The target is ribosome-binding factor A from Mycoplasma.

Target sequence: MSTVTHQKKEKMFLRAVSQIISEEIKNVNVSYSTVTDVKLSRDGSHLNVYLTFESSKERSLESLQKARGFIRTQLSKRVSLRKVPEIHLKHDSSMETGKRIDEILENIKNNEK

Starting antibody Fv, with VH and VL each numbered sequentially from its first residue: VH: EVQLQESGPSLVKPSQTLSLTCSVTGDSITKMSWSWIRKFPGNKLEYMGYISYSGHTSYHPSLKSRISITRDTSKNQHYLQLSSVTTEDTATYYCANRVLGYWGEGTLVTVSA VL: DIVLTQSPATLSVTPGDSVSLSCRASQSILFKLHWYQQKSHESPRLLIKYADELLSGIPSRFSGSGSGTDFTLSINSVETEDFGMYFCQQTFAFPETFGGGTKLEIK

In silico complex, binder last:
């Protein structure tokens, strides 16, 4: 799959999954949630969906996992693709990762003194 | 067609509780998420909070100690309560459904002695 | 909170002019920006969702563009019914926030 085609698919999935999660999921007790990124595997068979939550992120993510099948079904209705990827819901930890890296670098500086 | 109408007192005294009702016709409130937004003099809009399909609430942090959003599914209504009001709470209050872009007509609430 | 800065605050034009309204976010909000019109004594009306998706029933002279932090609402050949306030809104992070608005008025 070409890089341009892969990026176009990722943008399409980002929009579709964002709308499905915000507009169509019912009967799942989650806090206000936002899809922040998606990553599509090179063969198009797996889609990682990264989210943040207003509160109770672990509980909200666990509850949302129960809707993966529904999300995949709604995605198949919104996109004209022969193969709809498996959906993997993940917490977006990019801010925590960056903070942890900064802490490691500060510790290295202190130890060199 | 979904229609929303806010109702409640137009004048509230300081330190009292502002109570508003959003009446929804044309569909069940359990099928959608509903928001309360207010517009201050000078055209500043503030998102106050929302209630999800399942009744989960999220509130603006600056209002969290004073705000309550509830619903009565048998009456197809949502309610806003804002306690301990001051003159700074004078605004036009809207209920809305963000997903479909439906807003009520709005109701002006003046907080004055 | 994510701050949305709209410019200009007021835009004075003659019907038939084409205009662009700016909304800038204090951090990336991806495509999760929405545009509203509010005329005097009316409730806000959603024009464009997700930066560039025009709602059904909204005239095609309206269009949206942008992503990340810089967003534009364009009106091609302004008509007399277009005068009023325009607000942007982000739904990327809670609490949702609105811009301060742009007043589109007749010259």
């Amino acid at each position: 799959m070409s890089t341009v085609t892969h990026q176009k698919k990722e943008k399409m999935f980002l929009r579709a999954v964002s709308q499905i999660i915000s507009e169509e999921i019912k009967n799942v007790n989650v806090s206000y949630s936002t899809v922040t990124d998606v990553k599509l595997s090179r063969d198009g068979s797996h889609l990682n969906v990264y989210l943040t939550f207003e509160s109770s992120k672990e509980r909200s993510l666990e509850s949302l996992q129960k809707a993966r099948g529904f999300i995949r079904t709604q995605l198949s209705k919104r996109v004209s693709l022969r193969k709809v990827p498996e959906i993997h819901l993940k917490h977006d930890s990019s801010m925590e990762t960056g903070k942890r890296i900064d802490e490691i670098l500060e510790n290295i500086k202190n130890n060199e003194k | 067609e979904v229609q929303l109408q806010e109702s409640g007192p137009s004048l509230v005294k300081p330190s009292q509780t502002l109570s508003l009702t959003c009446s929804v016709t044309g569909d069940s409130i359990t099928k959608m998420s509903w928001s309360w937004i207010r517009k201050f003099p000078g055209n500043k809009l503030e998102y106050m909070g929302y209630i999800s399909y399942s009744g989960h609430t999220s509130y603006h942090p600056s209002l969290k100690s004073r705000i309550s959003i509830t619903r009565d599914t048998s009456k197809n209504q949502h309610y806003l309560q804002l306690s301990s009001v001051t003159t700074e709470d004078t605004a036009t209050y809207y209920c809305a459904n963000r997903v479909l872009g439906y807003w009520g007509e709005g109701t002006l609430v003046t907080v004055s002695a | 909170d994510i701050v949305l800065t709209q410019s200009p605050a007021t835009l004075s034009v003659t019907p038939g002019d084409s205009v662009s309204l700016s909304c800038r976010a204090s951090q990336s909000i991806l495509f999760k920006l929405h545009w509203y019109q509010q005329k005097s004594h009316e409730s806000p009306r959603l024009l464009i969702k997700y930066a560039d998706e025009l709602l059904s029933g909204i005239p095609s002279r309206f269009s949206g563009s942008g992503s990340g932090t810089d967003f534009t609402l364009s009106i091609n050949s302004v008509e007399t019914e277009d005068f009023g306030m325009y607000f942007c809104q982000q739904t990327f992070a809670f609490p949702e926030t609105f811009g301060g608005g742009t007043k589109l008025e007749i010259k």

Every structure and every outcome below is computed by a structure prediction model; none has been tested at the bench.

What's the predicted binding verdict on a candidate that makes three VH mutations to the starting design at once: Lys31Ser in CDR-H1, plus Tyr53Ser and His56Tyr in CDR-H2? In the starting design, Lys31 only grazes the target's Lys26. Tyr53 hydrogen-bonds to the backbone of the target's Ser22 and Glu23 and lies against Ile25 and Lys26. His56 rests on the target's Ser31.

Result: Favorable: stronger predicted binding, so this candidate becomes the current lead. Ser31 now makes a backbone hydrogen bond to the target's Lys26, and Ser53 hydrogen-bonds to the backbone of Asn27. Tyr56 covers Val30 and Ser31 and adds a hydrogen bond to Ser55. One plausible benefit is the removal of a positive charge beside the target's own lysine, but the three mutations arrive together, so none can be credited alone.

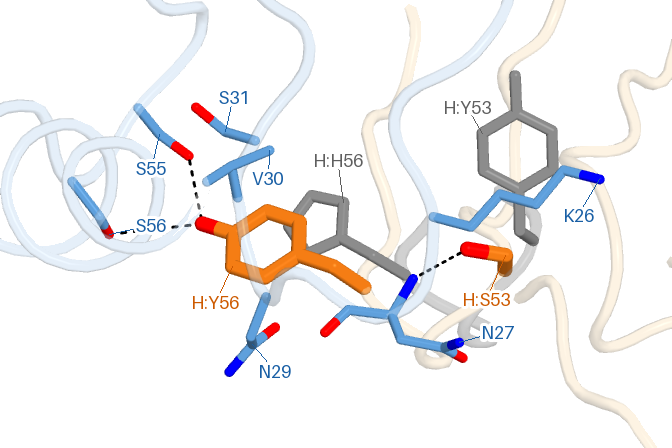
VH His56Tyr and Tyr53Ser in close-up, with the old side chains in gray, the new ones in orange and the target's Lys26, Asn27, Asn29, Val30, Ser31, Ser55 and Ser56 in blue. The close-ups each come from a single predicted structure, whose polar contacts are dashed; some don't hold up in repeat predictions, and the text doesn't count them.

Estimate whether Lys49Tyr in VL improves, impairs or maintains binding. This residue belongs to the framework rather than to a CDR loop, yet it reaches the target: in the current lead, Lys49 forms a salt bridge with the target's Glu23.

Result: Likely impairs, with a large predicted loss, so the current lead keeps Lys49. The model can't place Tyr49 against the target with confidence, so its new contacts are unknown. The likely reason is charge: tyrosine has no positive charge with which to answer Glu23.

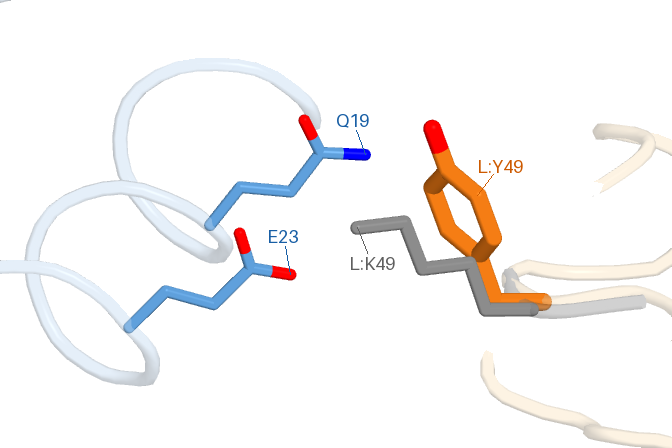
VL Lys49Tyr, laid onto the earlier design's pose, near the target's Gln19 and Glu23.

Would Phe94Leu in VL disrupt binding to the target? Phe94 sits in CDR-L3, where its ring lies against the target's Tyr32 and Glu54.

Result: Yes, binding is predicted to be badly disrupted, and the current lead stands. Leu94 still touches both Tyr32 and Glu54. Elsewhere, Tyr56 of VH loses its contact with the target's Val30, and Glu96 of VL no longer lies against Tyr32. Leucine is greasy but not aromatic, which may matter beside a tyrosine, though these modest contact changes don't fully explain so large a drop.

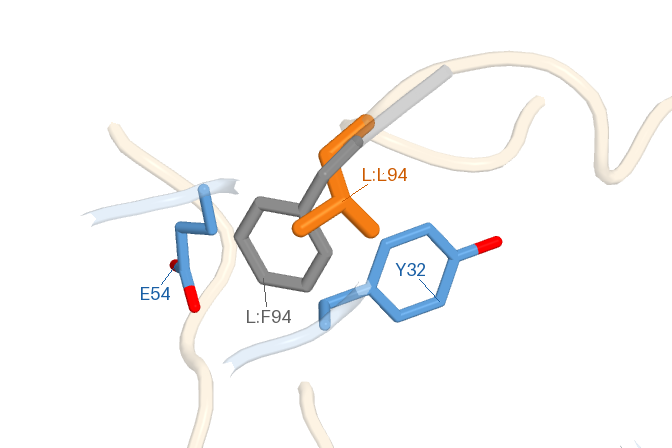
VL Phe94Leu in close-up, with the target's Tyr32 and Glu54.

Determine whether binding rises after Tyr50Arg in VL. Tyr50, in CDR-L2, is a busy residue in the current lead: it makes a backbone hydrogen bond to the target's Arg15, lies against Gln19, and hydrogen-bonds to Ser22 and Glu23.

Result: No, it falls sharply in the prediction, and Tyr50 stays. Arg50 has no confidently modelled position at the interface. A likely problem is like charge, since the mutation sets a second arginine close to the target's Arg15. The nearby Glu23 might have been expected to welcome it, but evidently does not compensate in the model.

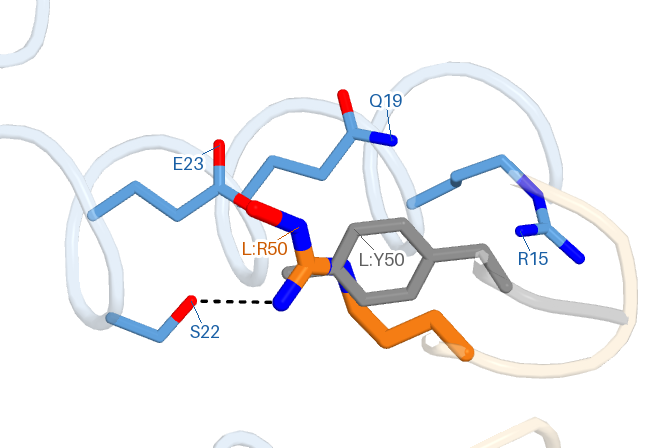
VL Tyr50Arg in close-up, with the target's Arg15, Gln19, Ser22 and Glu23.

What's the predicted binding verdict on Val99Ala in VH? Val99 lies in CDR-H3 and makes a single contact, resting against the target's Glu23.

Result: Indifferent: no real change in predicted binding, so the current lead keeps its valine. Ala99 still rests against Glu23. Both side chains are small and nonpolar, and neither can pair with the glutamate's charge, so trimming one to the other probably costs little.

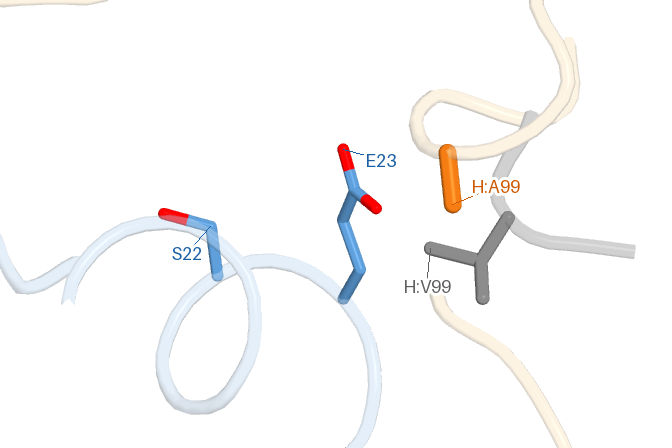
VH Val99Ala in close-up, with the target's Ser22 and Glu23.

Estimate whether Glu96Tyr in VL improves, impairs or maintains binding. Glu96, in CDR-L3, both hydrogen-bonds to the target's Tyr32 and lies against it.

Result: Likely impairs, and by a wide margin, so the mutation is dropped. Tyr96 keeps the contact with Tyr32 and gains a hydrogen bond to the target's Glu54. The surroundings rearrange, however. In VH, Ser54 trades its hydrogen bond to the backbone of Val28 for one to Asn29, Arg98 gains one to the backbone of Ser22, and Val99 leaves Glu23. In VL, Lys32 loses its hydrogen bond to Ser18. Tyrosine's extra bulk may be what disturbs the neighbors.

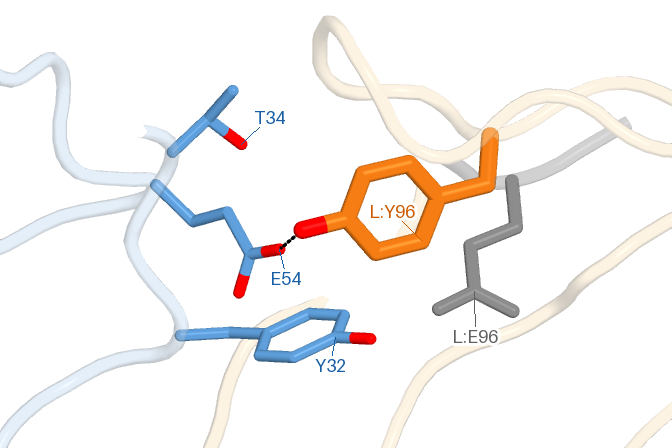
VL Glu96Tyr in close-up, with the target's Tyr32, Thr34 and Glu54.

Would Lys32Tyr in VL disrupt binding to the target? Lys32, in CDR-L1, hydrogen-bonds to the target's Ser18 and to the backbone of Val35, and lies along Thr34.

Result: No, it is predicted to enhance binding, and this candidate becomes the current lead. Tyr32 of VL keeps both hydrogen bonds and the contact with Thr34, and now also lies against Ser18. In VH, Arg98 comes to rest on the target's Tyr32. Tyrosine probably suits this spot because its broad ring adds contact while its hydroxyl keeps it able to hydrogen-bond.

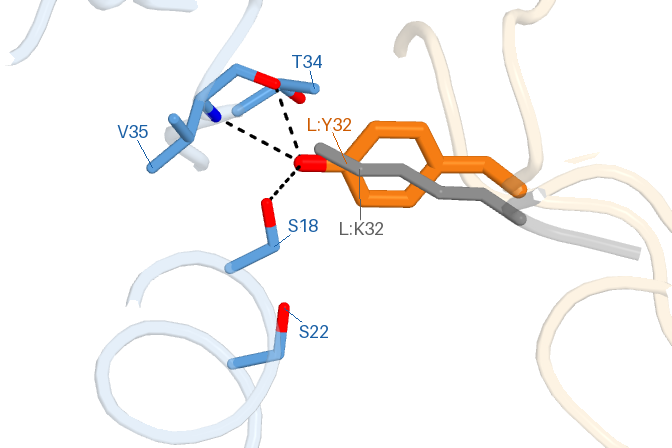
VL Lys32Tyr in close-up, with the target's Ser18, Ser22, Thr34 and Val35.

Determine whether binding rises after Tyr32Gly in VL, a mutation at the same CDR-L1 position. In the current lead, Tyr32 hydrogen-bonds to the target's Ser18 and to the backbone of Val35, and covers Ser18 and Thr34.

Result: No, it falls heavily in the prediction, and Tyr32 remains. The model gives Gly32 no reliable placement against the target. The reason is probably simple: glycine has no side chain, so it can supply neither the ring contact nor the side-chain hydrogen bonds.

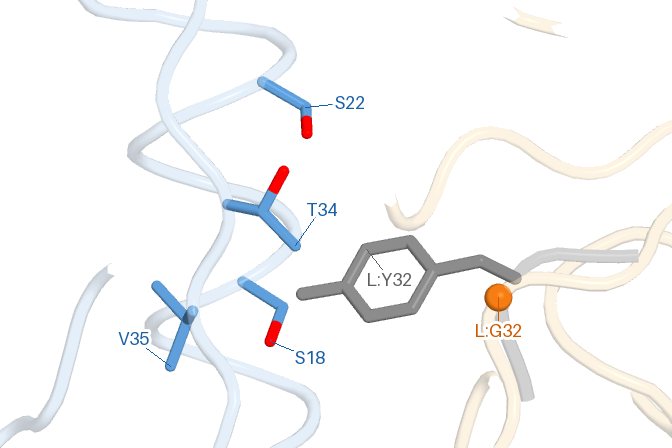
VL Tyr32Gly in close-up, with the target's Ser18, Ser22, Thr34 and Val35.

What's the predicted binding verdict on Phe94Ser in VL? Here CDR-L3 is probed again at Phe94, which lies against the target's Tyr32 and Glu54.

Result: Indifferent: predicted binding barely moves, and the current lead keeps phenylalanine. Ser94 still touches Tyr32 and now hydrogen-bonds to Glu54, while Tyr56 of VH loses its contact with Val30. The new polar contact may make up for the lost ring. An aromatic side chain is therefore not strictly required here, even though leucine fared badly in the earlier lead.

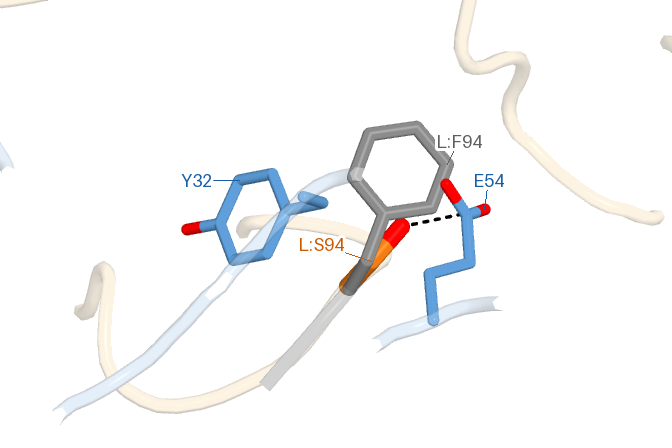
VL Phe94Ser in close-up, with the target's Tyr32 and Glu54.

Estimate whether Phe31Val in VL improves, impairs or maintains binding. Phe31, in CDR-L1, covers the target's Leu14, Arg15 and Ser18.

Result: Likely impairs, with a large predicted loss, so Phe31 stays. Val31 scarcely meets Leu14 and Arg15, the whole binding pose shifts, and Tyr50 of VL loses its backbone hydrogen bond to Arg15. Valine is probably too small to fill the space that phenylalanine occupies.

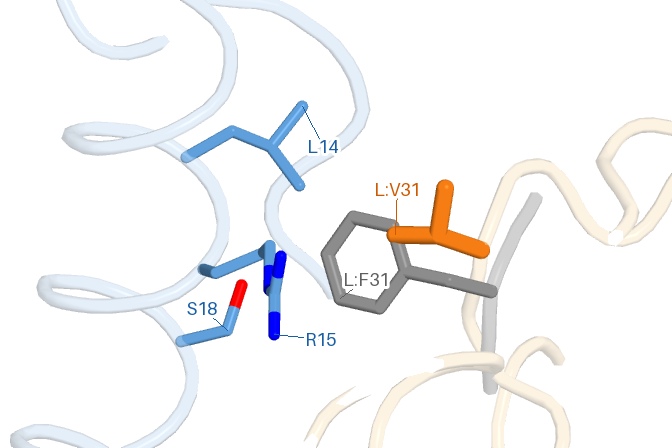
VL Phe31Val in close-up, with the target's Leu14, Arg15 and Ser18.

Would a candidate combining Tyr56Pro and Arg98Asn in VH with Leu30Phe in VL disrupt binding to the target? In the current lead, Tyr56 of CDR-H2 covers Val30 and Ser31 and hydrogen-bonds to Ser55. Arg98 of CDR-H3 rests on the target's Tyr32, and Leu30 of CDR-L1 lies against Thr36.

Result: Yes, binding is predicted to be severely disrupted, and the current lead is unchanged. None of the three new residues is placed with confidence. Proline can't offer tyrosine's ring or hydroxyl, which may contribute, but the mutations were made together and the blame can't be divided.

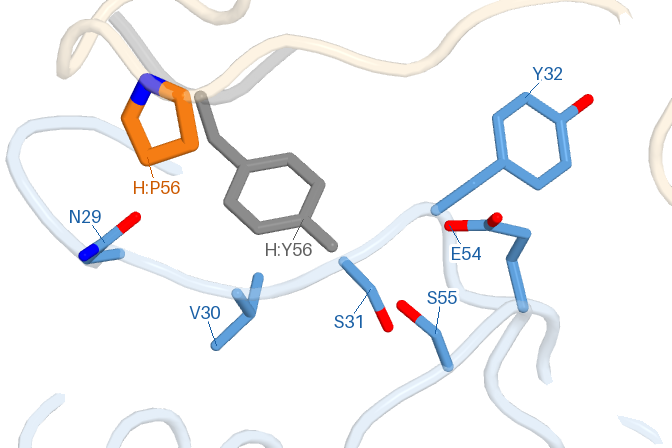
VH Tyr56Pro, laid onto the earlier design's pose, near the target's Asn29, Val30, Ser31, Tyr32, Glu54 and Ser55.

Determine whether binding rises after a joint change of Tyr50Met and Ser54Leu in VH and Phe92Ser in VL. Tyr50, in CDR-H2, lies against the target's Tyr32. Ser54, in the same loop, touches Asn27 and hydrogen-bonds to the backbone of Val28. Phe92, in CDR-L3, makes a backbone hydrogen bond to Thr34 and covers Thr34 and Thr36.

Result: No, it falls steeply in the prediction, and all three original residues stay. Met50 hardly meets Tyr32. Leu54 spreads over Asn27, Val28 and Asn29 but no longer hydrogen-bonds, and Ser92 keeps only the backbone hydrogen bond. Tyr56 of VH gains contact with Asn29. Losing two aromatic rings at once is a likely cause, though no single mutation can be singled out.

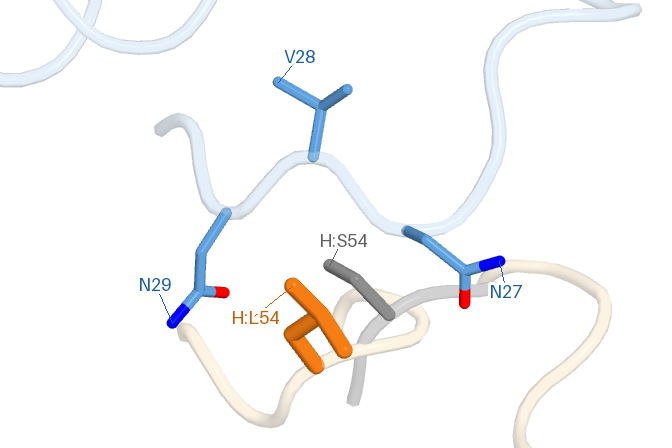
VH Ser54Leu in close-up, with the target's Asn27, Val28 and Asn29.

What's the predicted binding verdict on Ser58Ala in VH? Ser58, at the far end of CDR-H2, has one contact: a hydrogen bond to the target's Glu54.

Result: Indifferent: no real change in predicted binding, so the current lead keeps serine. Ala58 can't make the hydrogen bond and only skims Glu54. That bond probably contributes little by itself.

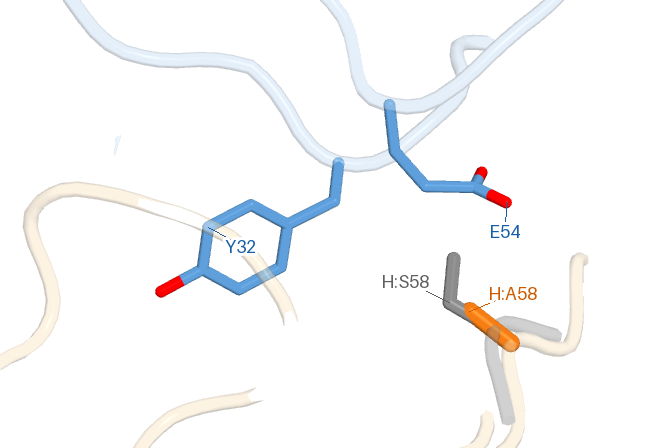
VH Ser58Ala in close-up, with the target's Tyr32 and Glu54.

Estimate whether Glu96Leu in VL improves, impairs or maintains binding. This returns to the CDR-L3 position where Glu96 hydrogen-bonds to the target's Tyr32 and lies against it.

Result: Likely improves, and this candidate becomes the current lead. Leu96 gives up the hydrogen bond but keeps its contact with Tyr32. A nonpolar side chain probably suits the tyrosine ring better than a charged one, and leucine is less bulky than the tyrosine that failed here.

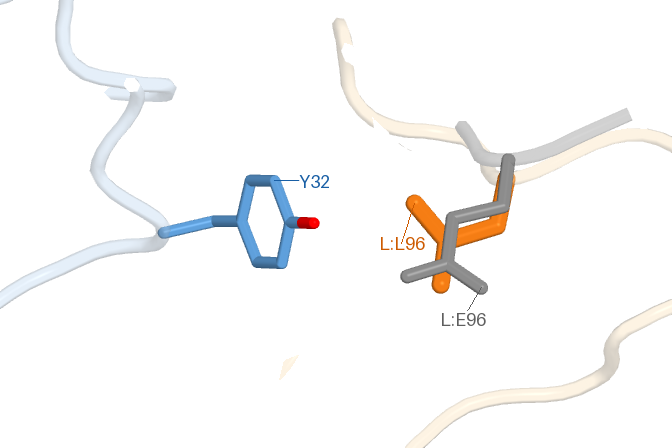
VL Glu96Leu in close-up, with the target's Tyr32.

Would Ser58Asp in VH, together with Thr91Asn and Phe94Leu in VL, disrupt binding to the target? Ser58 hydrogen-bonds to the target's Glu54. Thr91, in CDR-L3, makes a backbone hydrogen bond to Tyr32, and Phe94 lies against Tyr32 and Glu54.

Result: Yes, binding is predicted to be strongly disrupted, and the current lead holds. Asp58 finds no steady partner on the target. Asn91 keeps its backbone hydrogen bond, and Leu94 keeps both contacts while adding a backbone hydrogen bond to Glu54. In VH, Ser54 loses its contacts with Asn27 and Val28, and Tyr56 leaves Val30. Aspartate facing Glu54 sets like charges together, a likely but unisolated contributor.

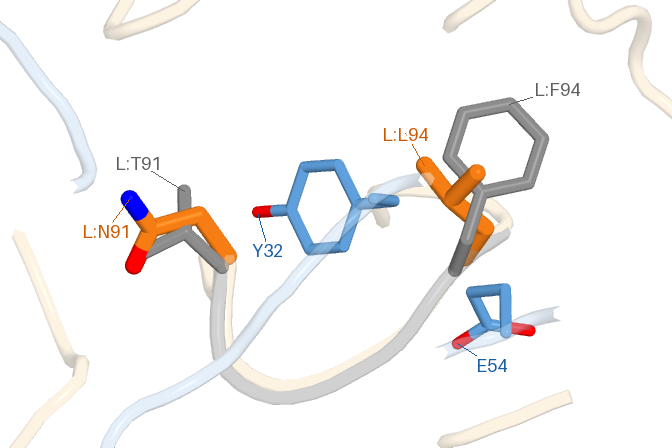
VL Phe94Leu and Thr91Asn in close-up, with the target's Tyr32 and Glu54.

The best design overall is therefore the lead carrying Lys31Ser, Tyr53Ser and His56Tyr in VH, and Lys32Tyr and Glu96Leu in VL. It is predicted to bind far better than the starting design, with a confidently modelled interface.

Final design, VH and VL: VH: EVQLQESGPSLVKPSQTLSLTCSVTGDSITSMSWSWIRKFPGNKLEYMGYISSSGYTSYHPSLKSRISITRDTSKNQHYLQLSSVTTEDTATYYCANRVLGYWGEGTLVTVSA VL: DIVLTQSPATLSVTPGDSVSLSCRASQSILFYLHWYQQKSHESPRLLIKYADELLSGIPSRFSGSGSGTDFTLSINSVETEDFGMYFCQQTFAFPLTFGGGTKLEIK

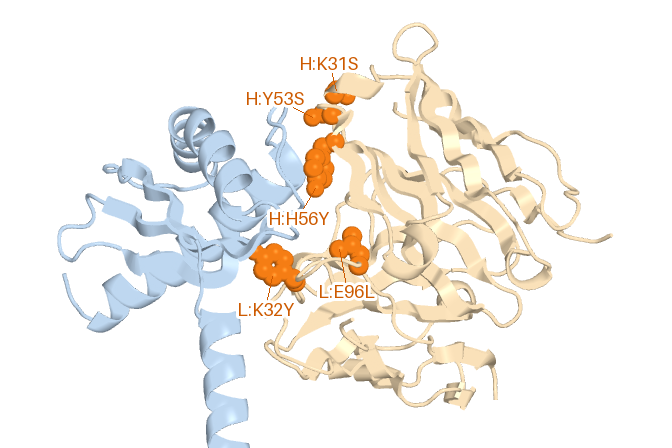
The whole final complex, with the target in pale blue, the antibody in pale orange and the side chains that differ from the start shown as orange spheres.

What does this target want from a binder? The predictions favor a VL that supplies most of the grip. Position 31 wants a large aromatic side chain over the target's Leu14, Arg15 and Ser18, and position 32 wants a tyrosine that can both cover Ser18 and Thr34 and hydrogen-bond. Position 50 also favors tyrosine, and arginine should be avoided there, close to the target's Arg15. Position 49 calls for a positive charge to meet Glu23.

Around the target's Tyr32, VL position 96 favors a nonpolar side chain of moderate size, with leucine ahead of glutamate and tyrosine well behind. Position 94 accepts phenylalanine or serine, while leucine looks risky: it did badly alone and again in a combination.

In VH, the predictions favor serines at 31 and 53 with tyrosine at 56, though only as a set. Positions 58 and 99 tolerate alanine, so they offer little to gain from trimming. An acidic residue at 58, facing Glu54, is best avoided, with the caution that it was tried only alongside other mutations. The same caution covers replacing the aromatic residues at VH 50 and VL 92.